Client: The target is a bacterial peptidase M15B domain-containing protein, with this sequence: MERSDWNYLILVNRENPLRRFPDADMLEPVLEEYPDVLMEHRAARALRALLEAIGNRGEIIPVSGFRTQAEQQKIWDDTLLERGEEFTRKFVAYPGCSEHQTGLAIDLGANLPEIDFICPEFPDTGIFGKFREKAADFGFIERYPKGKEAVTGIGAEPWHFRYVGVPHAAVMKAGGLVLEEYAEERNAFGGGVK

The starting design is an 89-residue minibinder: SEELRKEMRFILKLATRAIVKNERPGVDPKSVTQALFAGEAFTDLVREVLDFIEEQGIDLENLVDEKLTDKFVSFMKENVRKFIADNLN

Modelled complex:
């Protein structure tokens, strides 16, 4: 199965739970060295092309990609126990409401001896800054930027990138829009004819 | 083809607003109106971008080649800049 009719612009959040989950044949490892970190085929190819374009030599690593419903539930339950309710609500999507369940989201981190699986470090400088600069050129947006918490319902996550495709990512970045705002604009445009 | 045209109109509308905001401090934001986007000049811009996509064989939902991506994004930006220059100042 080389092509997918997957909805690359799907809005998934607390108000918009995911209803269709990707099949295993829609997913592939993002990098050979990380065989357990999976993404949908187009998103995986785009991420590899982006990492190659910026000259990544292992400084940026994939931390978490696709998650099943059971995996998201376990992360929620474990984080609630280990870090408390306030932290969990801020940084962990409710099961069924995580973009990781679409196969279109990736948490990336600096390659450090210890990596926080929930909140990996993704700095603003060097190759990490270059990644942010180029991300939209390869169809990725910074999904949960600082200052948009009231709109997204999630705390700032500098490590979380979402694949939406090239023209959409470029336009969202240029307009300073998160996916919720883009979806609202898109709905109004399609349904705004009187 | 109609769905792609509608989607490209949406994309180019947002791109126009962003470029005016980010690059053209001399353009009055109030001049960026629904009438502008309903006009023939904007429709021509949409057609030019769609013709480019077809000519280059671009699949927008699977565009991962860096060179082709740079070419498409540059073409889109240049044409939006021209559209702004010709119709808003």

Where does it sit on the target?

Consultant: Every structure and outcome here is a prediction, and nothing is measured. The binder's helix 1 lies along target residues from Pro167 to Phe189, a mix of nonpolar, aromatic and charged side chains. The binder's loop from Leu60 to Val64 meets the target's Arg42, Arg45, Ala46, Val166 and Pro167. Helix 4 follows that loop and faces the target's Lys134, Asp137, Phe138 and Val166.

Client: What happens on swapping alanine 18 to glutamate, in the binder's helix 1?

Consultant: That variant is far less likely to bind than the start, by the model. Ala18 rests against the target's Ala174, whereas the glutamate lies against Gly175. Neither target residue offers a positive charge, so the likely problem is a long, acidic side chain in a spot suited to a methyl group. Ala18 stays.

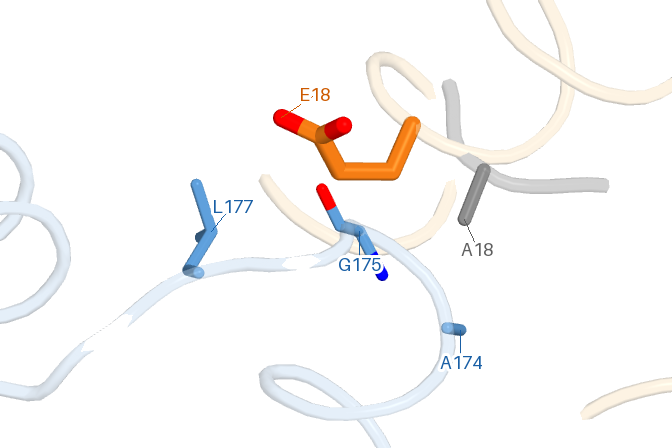
Alanine 18 to glutamate, with the old side chain in gray, the new one in orange, and the target's Ala174, Gly175 and Leu177 in blue. Each close-up shows one of several predicted models, with close polar atoms joined by dashes; the description keeps to bonds found in a majority of the models.

Client: And valine 73 to leucine, in helix 4?

Consultant: The model makes this one far more likely to bind than the start. Valine only grazes the target's Val166, while leucine settles against both Val166 and Ala170. Its extra reach probably lets it cover that nonpolar patch and shield it from water, and leucine also suits a helix better than valine does. This becomes the best design so far.

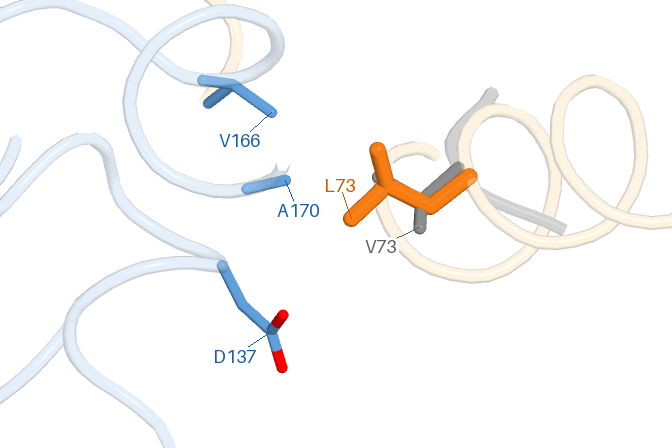
Valine 73 to leucine, beside the target's Asp137, Val166 and Ala170.

Client: What about glutamate 61 to aspartate in the loop, together with glutamate 66 to serine in helix 4?

Consultant: The predicted chance of binding is about the same as for the best design so far. Asp61 keeps the salt bridge to the target's Arg42, and its backbone hydrogen-bonds to that residue. Ser66 gives up a salt bridge with the target's Lys134 and most of the contact with Phe138. That bridge may be worth little, as is common where water competes for the charges, though the swaps could also offset each other. Neither is kept.

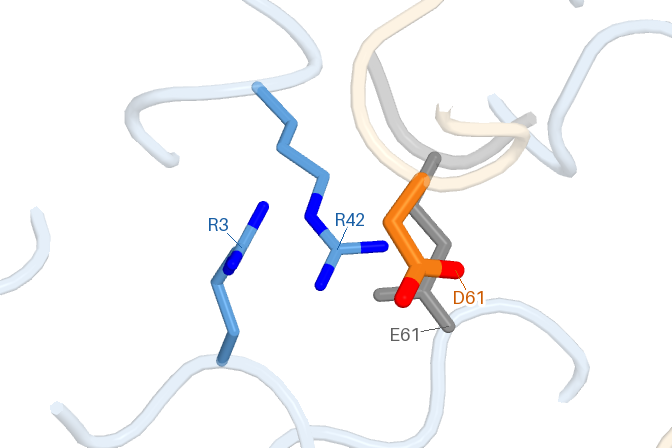
Glutamate 61 to aspartate, with the target's Arg3 and Arg42.

Client: How does phenylalanine 10 to glycine fare, in helix 1?

Consultant: Binding becomes far less likely, according to the model. The Phe10 ring nestles among the target's Tyr182, Glu185, Arg186 and Phe189, and glycine holds no lasting contact there. Nearby contacts shift too: the binder's Arg17 and Phe37 now meet the target's Phe189, and its Leu14 leaves the target's Val171 and touches Arg186. Losing the ring presumably leaves a gap that these shifts cannot fill, and glycine may also loosen the helix. Phe10 stays.

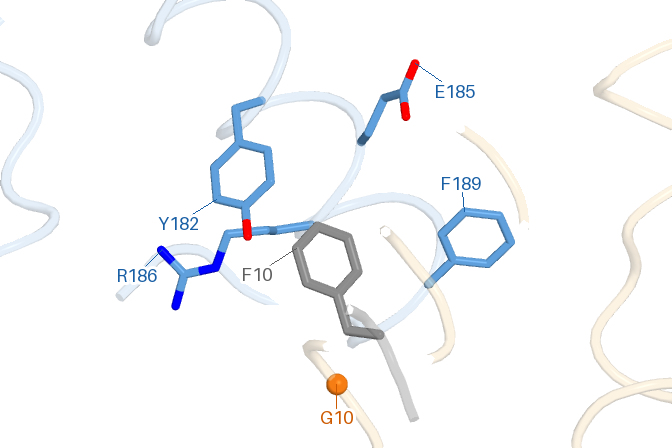
Phenylalanine 10 to glycine, among the target's Tyr182, Glu185, Arg186 and Phe189.

Client: Suppose the swaps are lysine 13 to tyrosine in helix 1 and leucine 63 to valine in the loop?

Consultant: By the model, that variant is about as likely to bind as the best design so far. Tyr13 leans on the target's Phe189 as the lysine does, and Val63 takes over the leucine's contact with the target's Val166. Each position keeps its partner, which may be why so little changes. Both swaps are set aside.

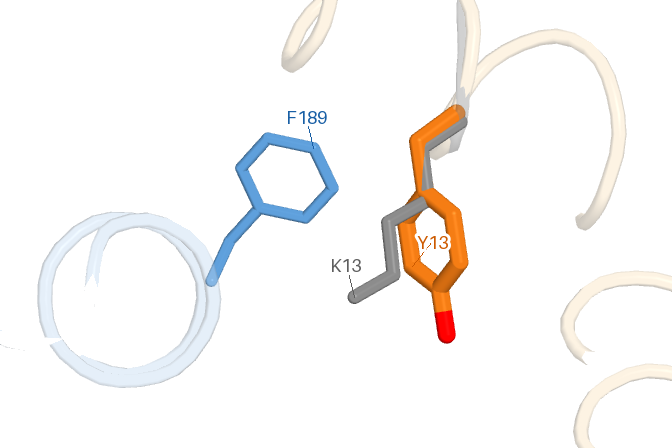
Lysine 13 to tyrosine, next to the target's Phe189.

Client: What does glutamate 61 to arginine do in the loop?

Consultant: It leaves the modelled likelihood of binding about where it is. The salt bridge with the target's Arg42 gives way to two positive charges close together, and the binder's Glu7 loses its bridge to the target's Arg186. However, Arg61 still lies against Arg42, hydrogen-bonds to it through its own backbone, and bonds to the backbone of the target's Ser4. With aspartate and arginine both tolerated, charge here seems to matter little. Glu61 stays.

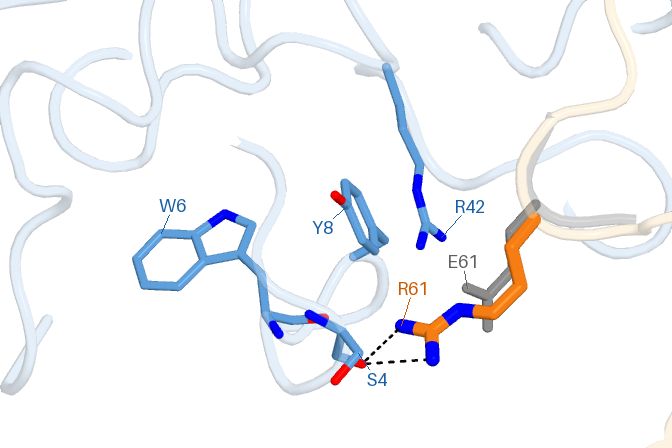
Glutamate 61 to arginine, with the target's Ser4, Trp6, Tyr8 and Arg42.

Client: And leucine 14 to methionine, in helix 1?

Consultant: This variant is more likely to bind, by the model, and becomes the best design so far. Methionine keeps the leucine's contacts with the target's Tyr182 and Glu185 but drops Val171. Elsewhere, the binder's Lys21 gains a hydrogen bond to the backbone of the target's Gly175, and its Lys30 pairs with Glu185. The binder's Glu7 loses its salt bridge, and its Arg9 leaves the target's Phe189. The contacts at position 14 alone don't explain the gain; perhaps a flexible, unbranched chain lets the helix seat better.

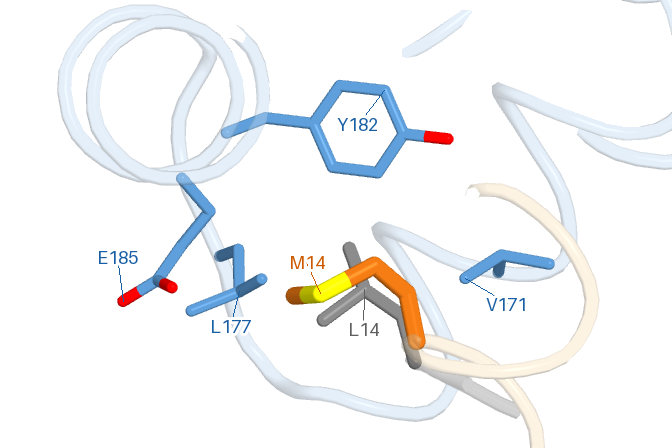
Leucine 14 to methionine, near the target's Val171, Leu177, Tyr182 and Glu185.

Client: How about lysine 13 to phenylalanine in helix 1, plus phenylalanine 72 to leucine in helix 4?

Consultant: The model finds binding about equally likely with or without them. Phe13 meets the target's Phe189, just as lysine does. Leu72 loses the ring's contact with the target's Pro167, while the binder's Glu7 and Arg9 come to rest on the target's His168 and Phe189, respectively. The Pro167 contact looks dispensable, at least in this pairing. Neither swap is carried forward.

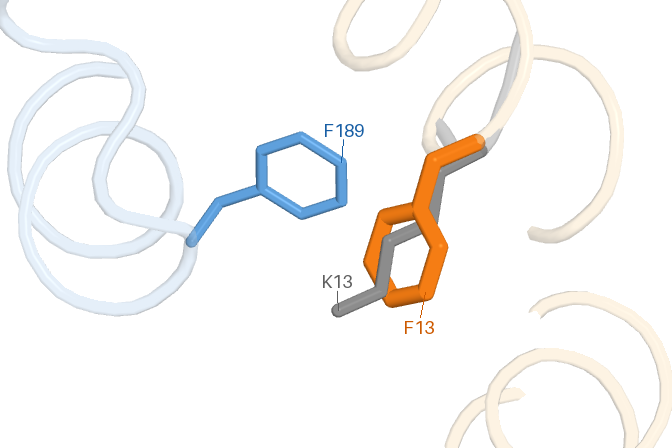
Lysine 13 to phenylalanine, beside the target's Phe189.

Client: What comes of methionine 14 to tyrosine?

Consultant: It is predicted to be less likely to bind than the best design so far. Tyrosine keeps the target's Tyr182 and Glu185 as neighbors, adds Val171 and Leu177, and hydrogen-bonds to Glu185. The binder's Glu7 also regains its bridge to the target's Arg186. These added contacts don't account for the decline. One possibility is that a rigid ring, like branched leucine, adapts to this space less well than methionine. Met14 stays.

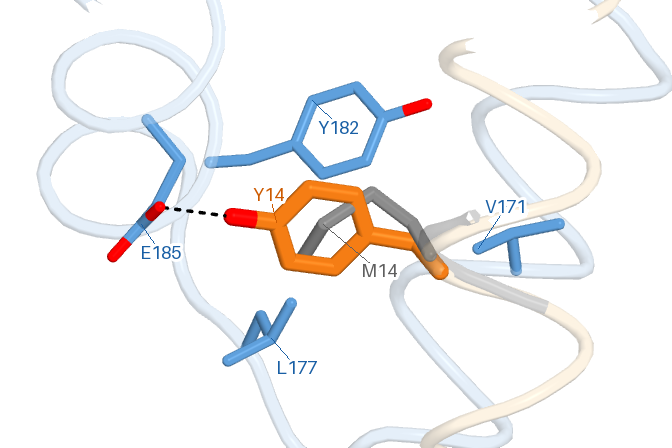
Methionine 14 to tyrosine, with the target's Val171, Leu177, Tyr182 and Glu185.

Client: And phenylalanine 10 to arginine with alanine 18 to leucine, both in helix 1?

Consultant: Together they make binding far less likely, in the model. Of the ring's target partners, Arg10 keeps only Arg186, whose charge should repel it. Leu18 touches the target's Ala174 and Gly175, but the binder's Asn22 and Lys21 lose their hydrogen bonds to that backbone, and its Lys30 loses its salt bridge. A bulkier residue 18 may prop the helix away from the target, though the blame can't be divided between the swaps. Both are dropped.

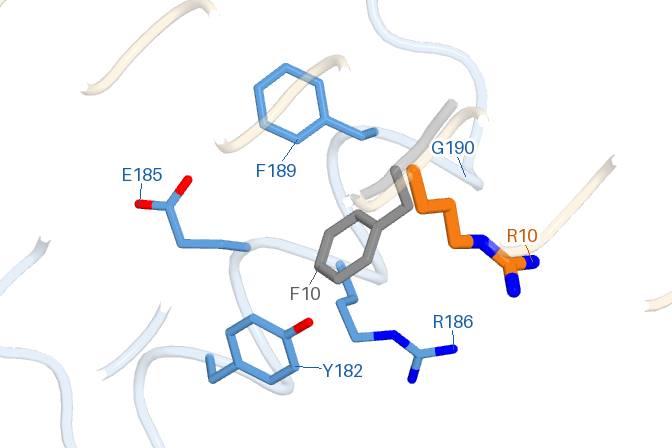
Phenylalanine 10 to arginine, among the target's Tyr182, Glu185, Arg186 and Phe189.

Client: In helix 4, what about glutamate 66 to lysine with leucine 73 to proline?

Consultant: The model rates that variant far less likely to bind than the best design so far. Lys66 loses the glutamate's contacts with the target's Lys134 and Phe138. Pro73 leaves the target's Ala170 and only brushes Val166. Proline also lacks the backbone NH that a helix uses for hydrogen bonding. Since serine is tolerated at 66 in another pairing, proline is the stronger suspect, but neither swap is seen alone. Neither is kept.

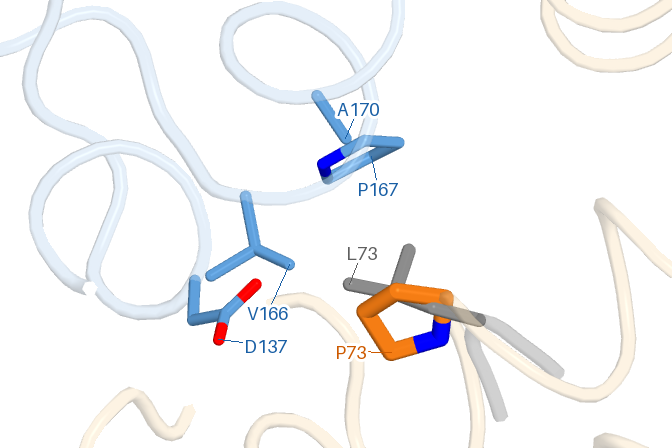
Leucine 73 to proline, near the target's Asp137, Val166, Pro167 and Ala170.

Client: What about phenylalanine 37 to valine in helix 2, with threonine 69 to isoleucine in helix 4?

Consultant: With this pair the design is more likely to bind, by the model. Thr69 only skims the target's Asp137 and Val166, whereas isoleucine sits against Asp137 and Phe138. Val37 gives up the ring's contact with the target's Phe189, which the binder's Arg9 now touches. A larger nonpolar side chain beside Phe138 is a plausible source of the gain, but the credit belongs to the pair. Both swaps join the best design so far.

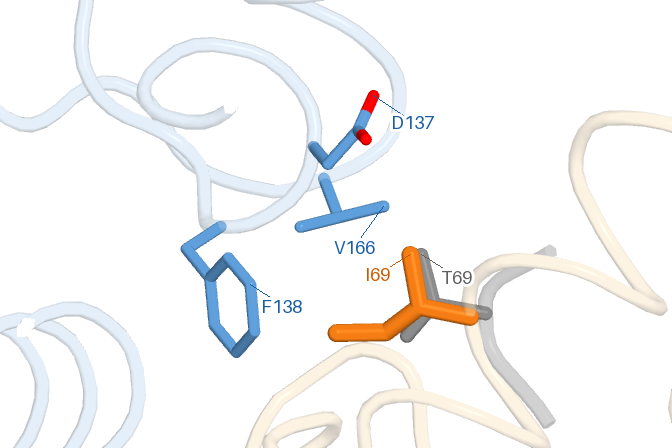
Threonine 69 to isoleucine, beside the target's Asp137, Phe138 and Val166.

Client: How does lysine 21 to alanine do, near the end of helix 1?

Consultant: The computed likelihood of binding hardly moves. Lys21 hydrogen-bonds to the backbone of the target's Gly175, and alanine has no stable contact with the target. That bond apparently adds little, perhaps because holding a flexible lysine still costs about as much as the bond returns. Lys21 stays.

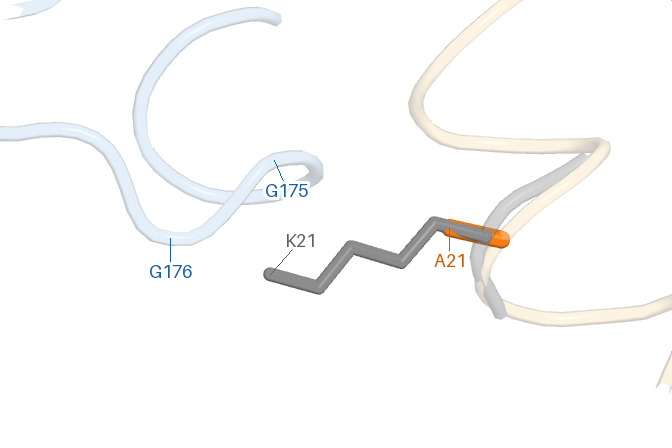
Lysine 21 to alanine, with the target's Gly175 and Gly176.

Client: And lysine 13 to valine?

Consultant: It comes out about as likely to bind, by the model. Valine makes only glancing contact with the target's Phe189, where lysine rests against it. In the binder's loop, Val64 gains contact with the target's Arg45, and Glu61 loses a salt bridge with the target's Arg3. Taken with the tyrosine and phenylalanine variants, this suggests that position 13 is permissive. The swap isn't kept.

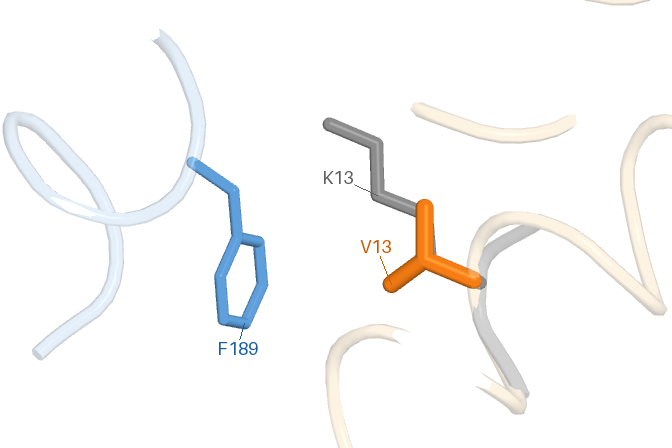
Lysine 13 to valine, next to the target's Phe189.

Client: What happens with phenylalanine 10 to tyrosine?

Consultant: The model sees no real change in how likely binding is. Tyrosine keeps the ring's contacts with the target's Tyr182, Glu185, Arg186 and Phe189, and adds hydrogen bonds to the backbone of Tyr182 and Arg186. The ring seems to be what counts, while the new bonds may merely replace bonds to water. Phe10 stays.

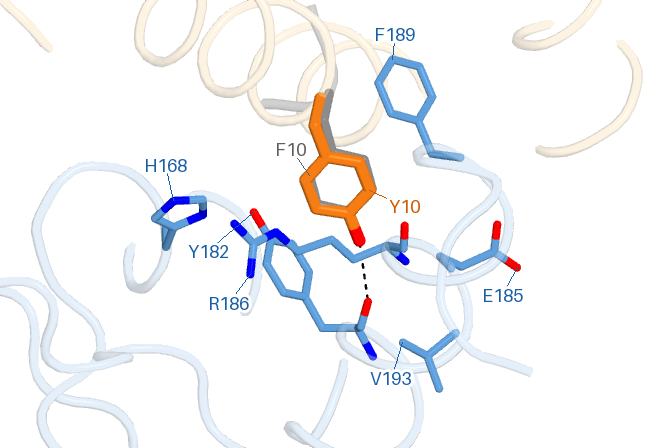
Phenylalanine 10 to tyrosine, among the target's His168, Tyr182, Glu185, Arg186, Phe189 and Val193.

Client: Which design is best overall?

Consultant: It is this one: SEELRKEMRFILKMATRAIVKNERPGVDPKSVTQALVAGEAFTDLVREVLDFIEEQGIDLENLVDEKLIDKFLSFMKENVRKFIADNLN

It carries leucine 14 to methionine, phenylalanine 37 to valine, threonine 69 to isoleucine and valine 73 to leucine. By the model, it is far more likely to bind than the start, and its interface is predicted with confidence.

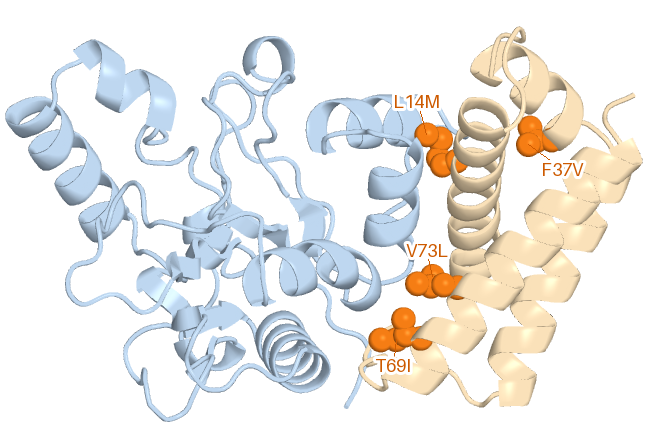
The whole final complex, with the target in pale blue, the binder in pale orange and the side chains that differ from the start as orange spheres.

Client: So what does this target want from a binder?

Consultant: The predictions favor well-fitted nonpolar side chains on helices 1 and 4. On helix 1, that means an aromatic ring at position 10, either phenylalanine or tyrosine, against the target's Tyr182 and Phe189. Methionine is preferred to leucine or tyrosine at 14, and a small alanine suits 18, opposite the target's Ala174. On helix 4, they favor leucine at 73, reaching the target's Val166 and Ala170. Isoleucine at 69, beside the target's Phe138, is favored in combination with valine at 37.

Binder positions 13, 21 and 61 appear tolerant, and an extra hydrogen bond or salt bridge is no guarantee of better predicted binding. The predictions argue against removing the ring at 10, putting glutamate at 18 or shortening 73 to valine. On the less certain evidence of paired swaps, they also discourage arginine at 10, a bulky residue at 18 and proline within helix 4.